The target was a JAB domain-containing protein from Pseudomonadota.

Target sequence: MMSFQLAAKQHALEQAPKESCGIVVNDEYYPCLNIADTPEDNFSIHPKDFLRARSKGKLQYIVHSHPLGQPVSEPDIIACKNTKIKWYIYLNTTDEWLIINP

Starting nanobody (both chains are numbered sequentially, without an antibody numbering scheme): QVQLVESGGGLVQPGGSLRLSCAASGFTISTAYMGWYRQAPGKQRELVARFDRGSVTKYADSVKGRFTISGDNAKNTVYLQMNSLKPEDTAVYYCNAFLVPPGVPYSRENYWGQGTQVTVSS

Co-folded model of the target and the binder:
């Protein structure tokens, strides 16, 4: 398990039952505030957190969590393709990682 | 508050046509990815058609050439024109929106309407 996954897992456990979200820049996880209106079912990365993290280097991955272990949804797949960036999803209930390629 | 309200469903004979409407409120459809999904009893919800902001539409293979998705920004409404209807098109049809809020990078905000029943039967 990569070091950014350890930090992202900790963030996901702290944010449950809300979805956690963040980005990986230069192999480091940067937690971001989830500003979605319904954060238990959705995520939206706070723009200031995103800009602060992105300023530190190369944006590599988007990371979010499914607190109830929900499988990858079609909305996640579509959103990932639209971003053209690989997504990592942590499943809190099973302690598993899912990966969506754009 | 985001709302999607479907209408236009009903009972129709095979070969008939229906036009579904999805009136959106709480956001502007030009800032979102809009789509139609359907769910028959005991089956998983499936994509029927998707209207991308970049003018790319996608259709399920089973509906290509028969169904057309379109939008009217002035009415904040998305439509599904369904022609040459078949019994296998019988399902509850749901409007879907993925919101891309202005100034918010990278999100997955997904909203569904209540559904409208389409029944194709002789």
């Amino acid at each position: 398990m990569m070091s950014f996954q350890l930090a992202a897992k900790q963030h996901a456990l702290e944010q449950a039952p809300k979805e956690s979200c963040g980005i990986v820049v230069n192999d480091e996880y940067y937690p971001c505030l989830n500003i979605a209106d319904t954060p238990e079912d959705n995520f939206s990365i706070h723009p200031k957190d995103f800009l602060r993290a992105r300023s530190k280097g190369k944006l590599q991955y988007i990371v979010h969590s499914h607190p109830l272990g929900q499988p990858v949804s079609e909305p996640d797949i579509i959103a990932c393709k639209n971003t053209k960036i690989k997504w990592y999803i942590y499943l809190n209930t099973t302690d598993e990682w899912l990966i969506i390629n754009p | 508050q985001v709302q999607l309200v479907e209408s236009g469903g009903g009972l129709v004979q095979p070969g008939g046509s229906l036009r579904l409407s999805c009136a959106a409120s709480g956001f502007t459809i030009s800032t979102a990815y809009m789509g139609w999904y359907r769910q028959a009893p005991g089956k998983q919800r499936e994509l029927v058609a998707r209207f991308d902001r970049g003018s790319v539409t996608k259709y399920a293979d089973s509906v290509k050439g028969r169904f057309t998705i379109s939008g009217d920004n002035a009415k904040n409404t998305v439509y599904l024109q369904m022609n040459s209807l078949k019994p296998e098109d019988t399902a509850v049809y749901y409007c879907n929106a993925f919101l891309v809020p202005p100034g918010v990078p990278y999100s997955r905000e997904n909203y569904w309407g209540q559904g409208t029943q389409v029944t194709v039967s002789s």

All structures and effects on binding described here were computed, not measured.

The first mutant carried N110T in the binder's CDR3 loop, where the asparagine lay against target P75 and made a backbone hydrogen bond to target N42. The predicted consequence was improved binding. Threonine kept both contacts, so the gain had no obvious source, although its branched side chain may have steadied the backbone. This mutant became the parent.

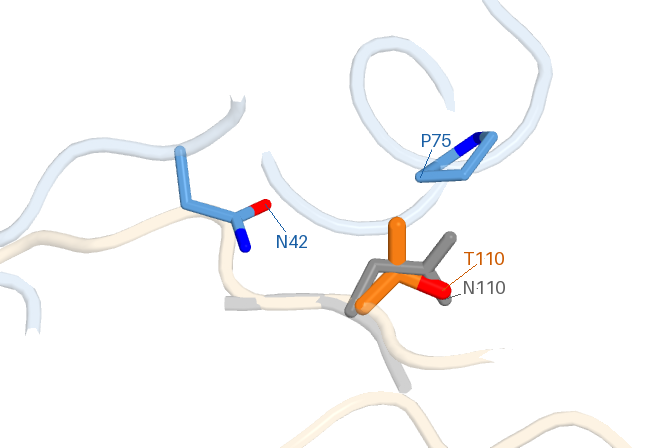
N110T beside target N42 and P75, with the old side chain in gray, the new one in orange and target residues in blue. Each close-up shows one of several predicted models, with close polar atoms joined by dashes; the discussion ignores those that don't recur across predictions.

Two CDR3 mutations, V104I and Y106V, came next. V104 touched target S44, while Y106 rested on target F50, L59, I62 and T83 and paired its backbone with I45. When the pair was evaluated, it helped predicted binding. I104 now reached target P47 as well. V106 kept the backbone bond and gave up L59, but added packing against target F43, I45 and W87. Both residues plausibly fitted these largely nonpolar surfaces better, though neither could be credited alone. Both were carried forward.

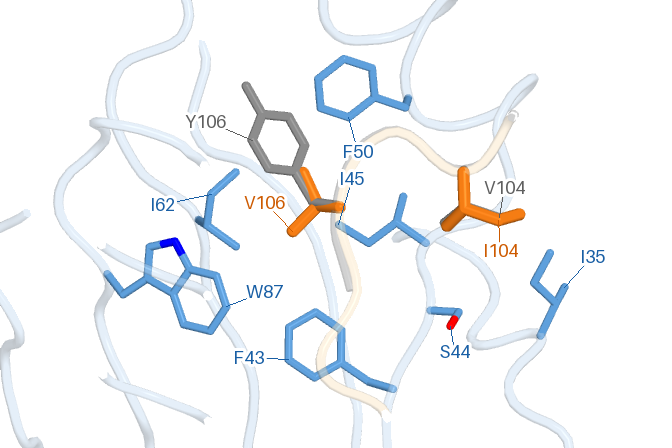
Y106V and V104I with target I35, F43, S44, I45, F50, I62 and W87.

V106F was then combined with T110N, replacing the valine in that hydrophobic pocket and the threonine beside target N42 and P75. The resulting binder underperformed the parent in the prediction. N110 made the same contacts as threonine, whereas F106 traded target F43 and W87 for L59 and I85, much like the original tyrosine. The ring may have sat less snugly, but either mutation could have caused the decline.

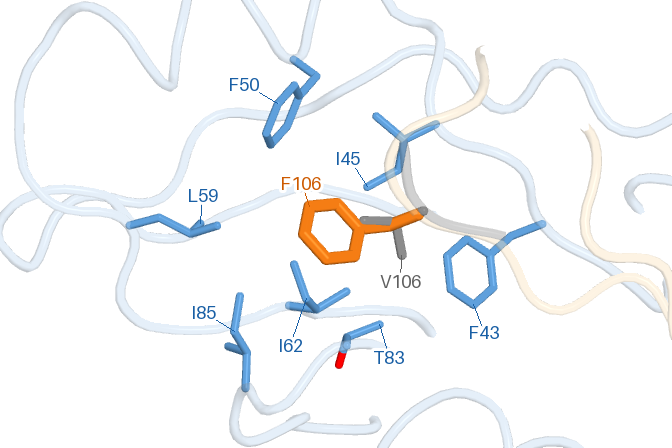
V106F among target F43, I45, F50, L59, I62, T83 and I85.

I104F replaced the isoleucine lying on target S44 and P47. If tested, this mutant would be expected to come out behind the parent. The ring touched target F50 instead, and binder P105 lost its own contact with F50. Binder Y37 also lost a hydrogen bond to target E74, although binder Y33 gained contact with target I78. The bulkier residue seemed to have disturbed the seating of the loop.

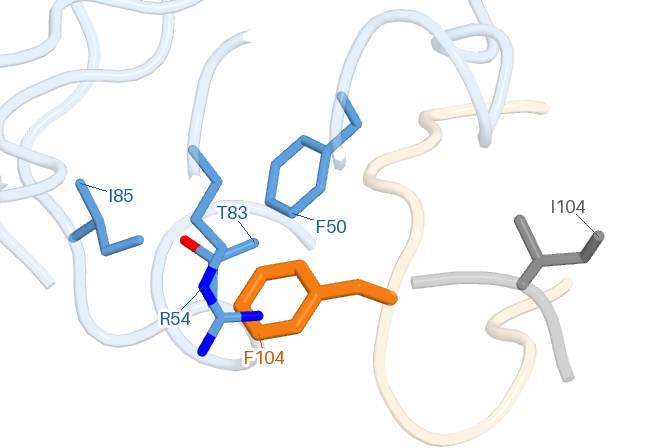
I104F near target F50, R54, T83 and I85, with the old binder superimposed on the new pose.

V106D put aspartate in place of the valine surrounded by target F43, I45, F50, I62, T83 and W87. Against the parent, it likely lost on binding by a wide margin. No reliable arrangement of the complex emerged, probably because stripping water from a carboxylate is costly and a hydrophobic pocket offers little in return.

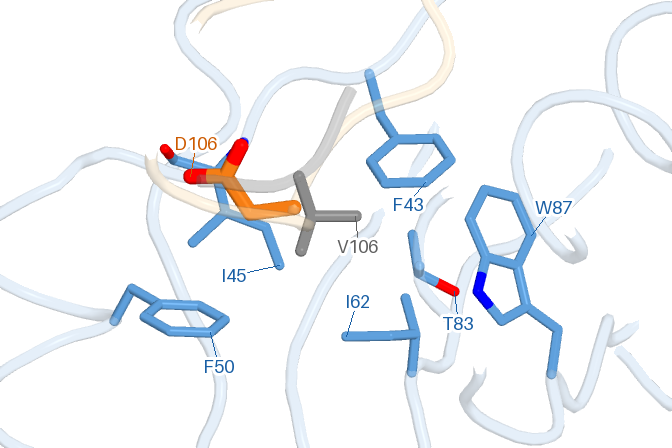
V106D with target F43, I45, F50, I62, T83 and W87.

R108I changed a richly connected CDR3 residue. The arginine formed salt bridges with target E19 and D76 and hydrogen bonds with N42, H64, H66 and the backbone of D41. It also paired its backbone with target F43 and packed against F43, P75, D76, A79 and W87. The computed verdict was that binding went down. Isoleucine preserved the packing and backbone pairing but lost the other polar contacts. New hydrogen bonds from binder S107 and T110 to target S44 and N42 apparently could not compensate.

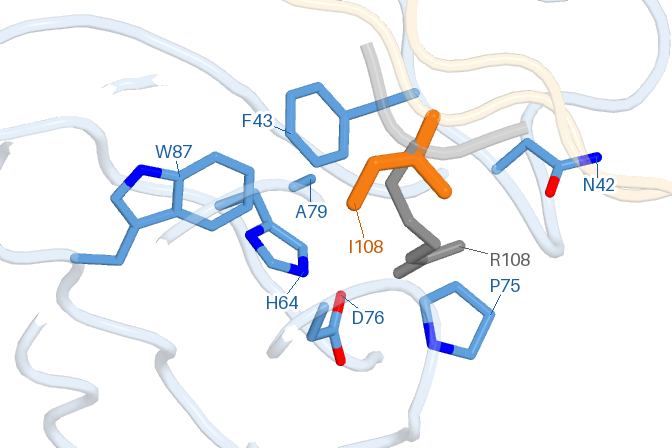
R108I with target N42, F43, H64, P75, D76, A79 and W87.

The next mutant joined I104F to R108Q, altering both the contact with target S44 and P47 and the arginine's polar network. Predicted binding worsened sharply, and the binder had no dependable placement. Since I104F alone had done less harm, the shorter, uncharged glutamine probably added to the damage.

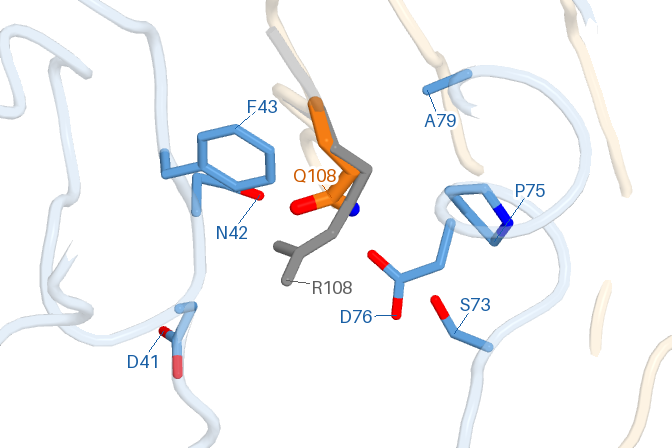
R108Q with target D41, N42, F43, S73, P75, D76 and A79.

V100D altered a CDR3 residue that had no consistent contact with the target. On evaluation, it helped modelled binding. The aspartate made no lasting contact either. Binder Y33 gained packing against target I78, but that had also happened in less successful mutants, so the contacts did not explain the result. An effect on loop shape was possible. D100 was retained in the new parent.

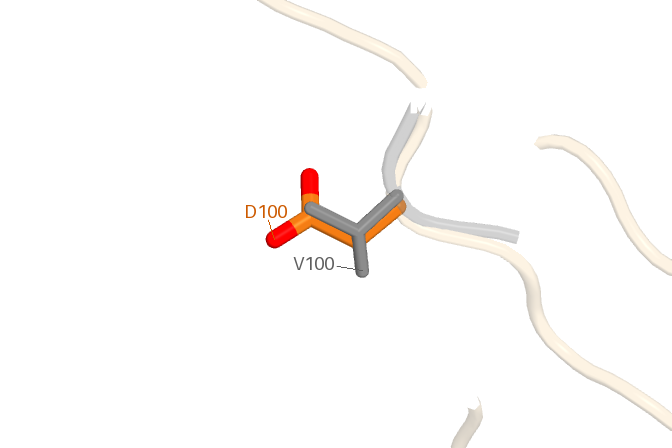
V100D, with no target residue close enough to be drawn.

I104A shortened the side chain resting on target S44 and P47. This binder was predicted to fall far short of the parent. Alanine only grazed S44 and no longer reached P47. Together with the phenylalanine result, this suggested that the position needed enough length to span both residues without the bulk of a ring.

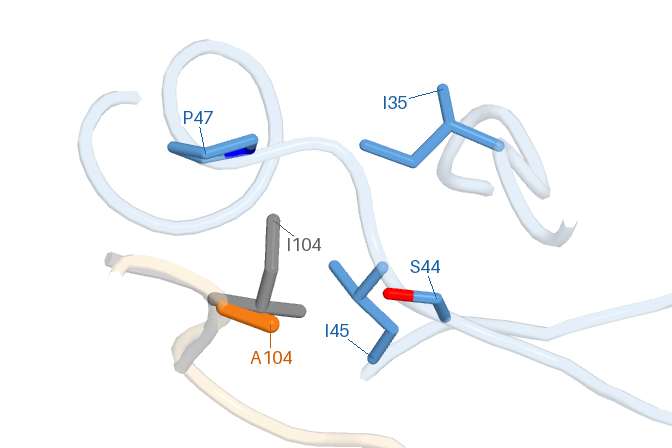
I104A with target I35, S44, I45 and P47.

F98N and V106F were introduced together. F98, in CDR3, lay on the target's helical residues I78 and A79, and V106 occupied the hydrophobic pocket. In a test, the mutant would be expected to trail the parent. N98 touched only target P75, and F106 again exchanged target F43 and W87 for L59 and I85. Binder R108 picked up target W87, while binder L47 lost target E74. Poorer nonpolar packing at either mutated site could have been responsible.

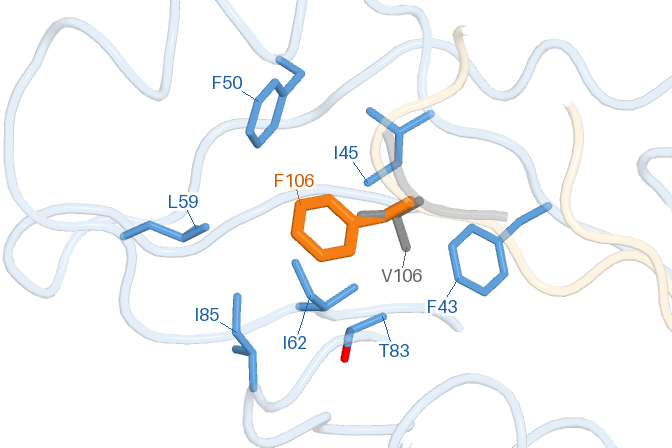
V106F with target F43, I45, F50, L59, I62, T83 and I85.

R108G removed the side chain that bridged target E19 and D76 and bonded to H64 and H66. Compared with the parent, it likely lost heavily on binding, and no trustworthy pose was found. Glycine offered neither charge nor side-chain packing, and its flexibility may also have loosened the loop.

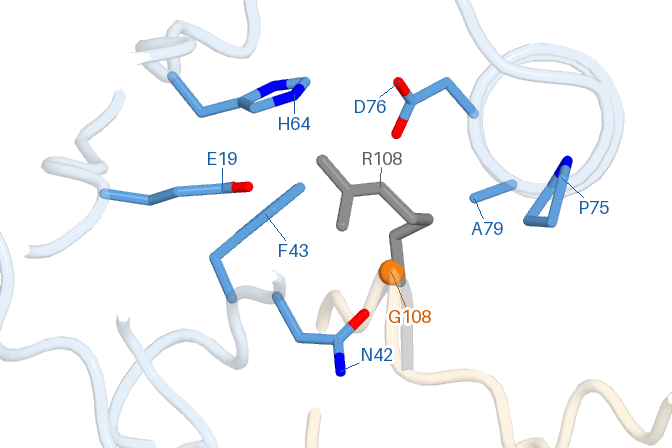
R108G with target E19, N42, F43, H64, P75, D76 and A79.

R108K substituted another positive residue for the arginine between target E19 and D76. The prediction put binding far down. Lysine kept both salt bridges, the packing and the bonds to the target backbone, but lost the hydrogen bonds to target N42, H64 and H66. Charge alone thus seemed insufficient: arginine's flat guanidinium group can donate hydrogen bonds to more partners at once. The contacts did not explain why lysine cost more than isoleucine had.

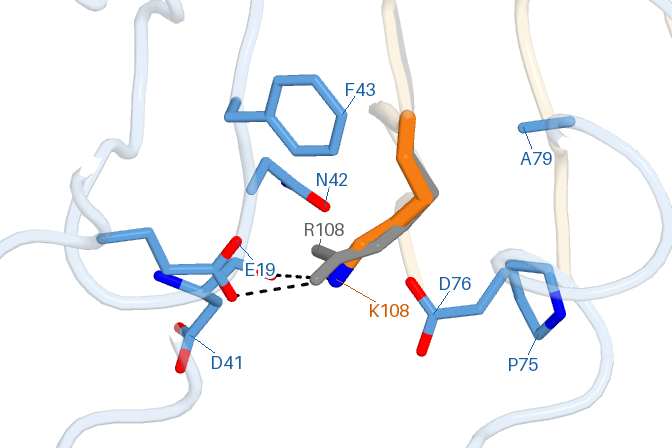
R108K with target E19, D41, N42, F43, P75, D76 and A79.

R108N placed a short amide at the center of the same network of target acids and histidines. The modelled consequence was weaker binding. Asparagine hydrogen-bonded to target D76 and the F43 backbone, but made no salt bridges and missed the histidines. Binder S107 and E109 found new bonds to the target backbone, while binder Y37 lost its bond to target E74. This rearrangement may have softened the loss without replacing arginine's reach.

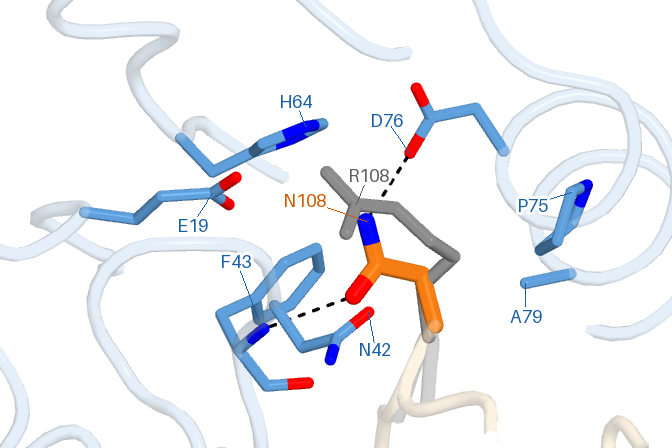
R108N with target E19, N42, F43, H64, P75, D76 and A79.

T110N on its own replaced the threonine that touched target P75 and bonded through its backbone to N42. Evaluated singly, it hurt predicted binding. The local contacts were unchanged, but binder Y33 lost target I78 and N82, and binder L47 lost target E74. Threonine had now been preferred in both directions of the swap, perhaps because it helped position the rest of the binder.

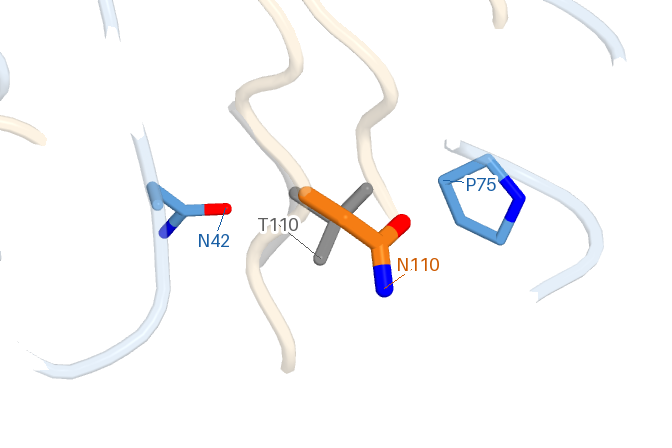
T110N beside target N42 and P75.

F98I exchanged the ring lying on target I78 and A79 for a branched aliphatic side chain. This binder was predicted to outbind the parent. I98 packed against target P75 and I78, and the contact with target W87 passed from binder V106 to binder R108. The smaller hydrophobic residue may have settled more comfortably against the helix. The mutant became the parent.

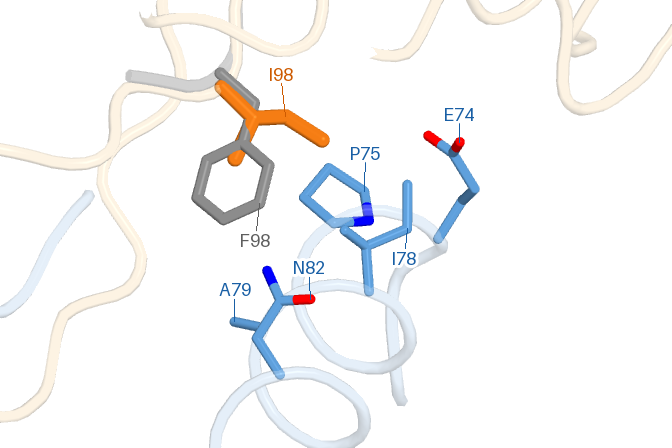
F98I with target E74, P75, I78, A79 and N82.

I98N made the residue on target P75 and I78 polar. Against the parent, it likely lost on binding, and by a large amount. Asparagine kept P75 but not I78. Both phenylalanine and isoleucine had covered I78, which suggested that nonpolar contact there mattered.

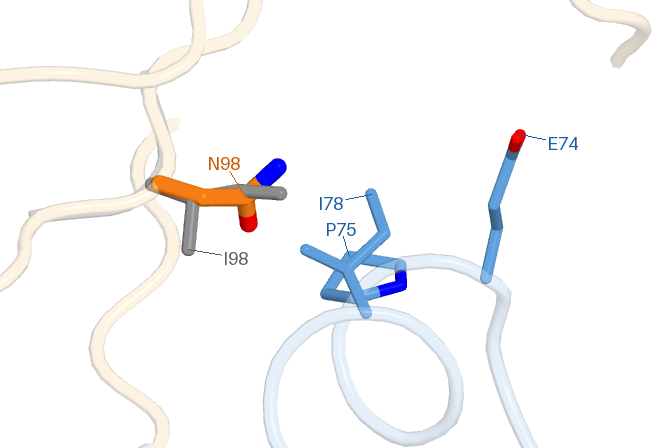
I98N with target E74, P75 and I78.

The best design overall carried F98I, V100D, V104I, Y106V and N110T. Its interface was modelled with confidence, and its predicted binding was far better than that of the starting nanobody.

Final sequence: QVQLVESGGGLVQPGGSLRLSCAASGFTISTAYMGWYRQAPGKQRELVARFDRGSVTKYADSVKGRFTISGDNAKNTVYLQMNSLKPEDTAVYYCNAILDPPGIPVSRETYWGQGTQVTVSS

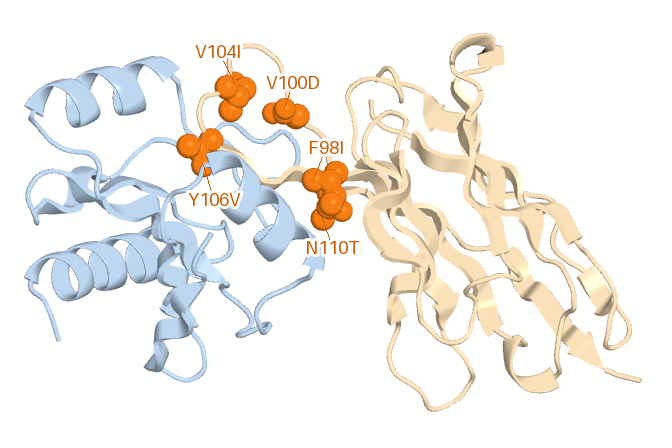
The final complex, with the target in pale blue, the binder in pale orange and the side chains that differ from the start as orange spheres.

The predictions favored an interface carried mainly by CDR3. Binder position 108 called for arginine, which joined target E19, D76, N42, H64 and H66; every replacement tried, even lysine, fared worse. Around it, branched hydrophobic residues were preferred: isoleucine at binder 98 on target P75 and I78, isoleucine at 104 across target S44 and P47, and valine at 106 in the pocket formed by target F43, I45, F50 and I62. Threonine at binder 110 and aspartate at 100 were favored for less clear reasons. Binder Y33, Y37, L47 and R50, which were never varied, supplied further contacts with target E74, I78 and N82. The predictions argued against charge at binder 106, asparagine at 98 or 110, and either a very small residue or a ring at 104. A ring at 106 was also suspect, though it was only ever changed alongside another mutation.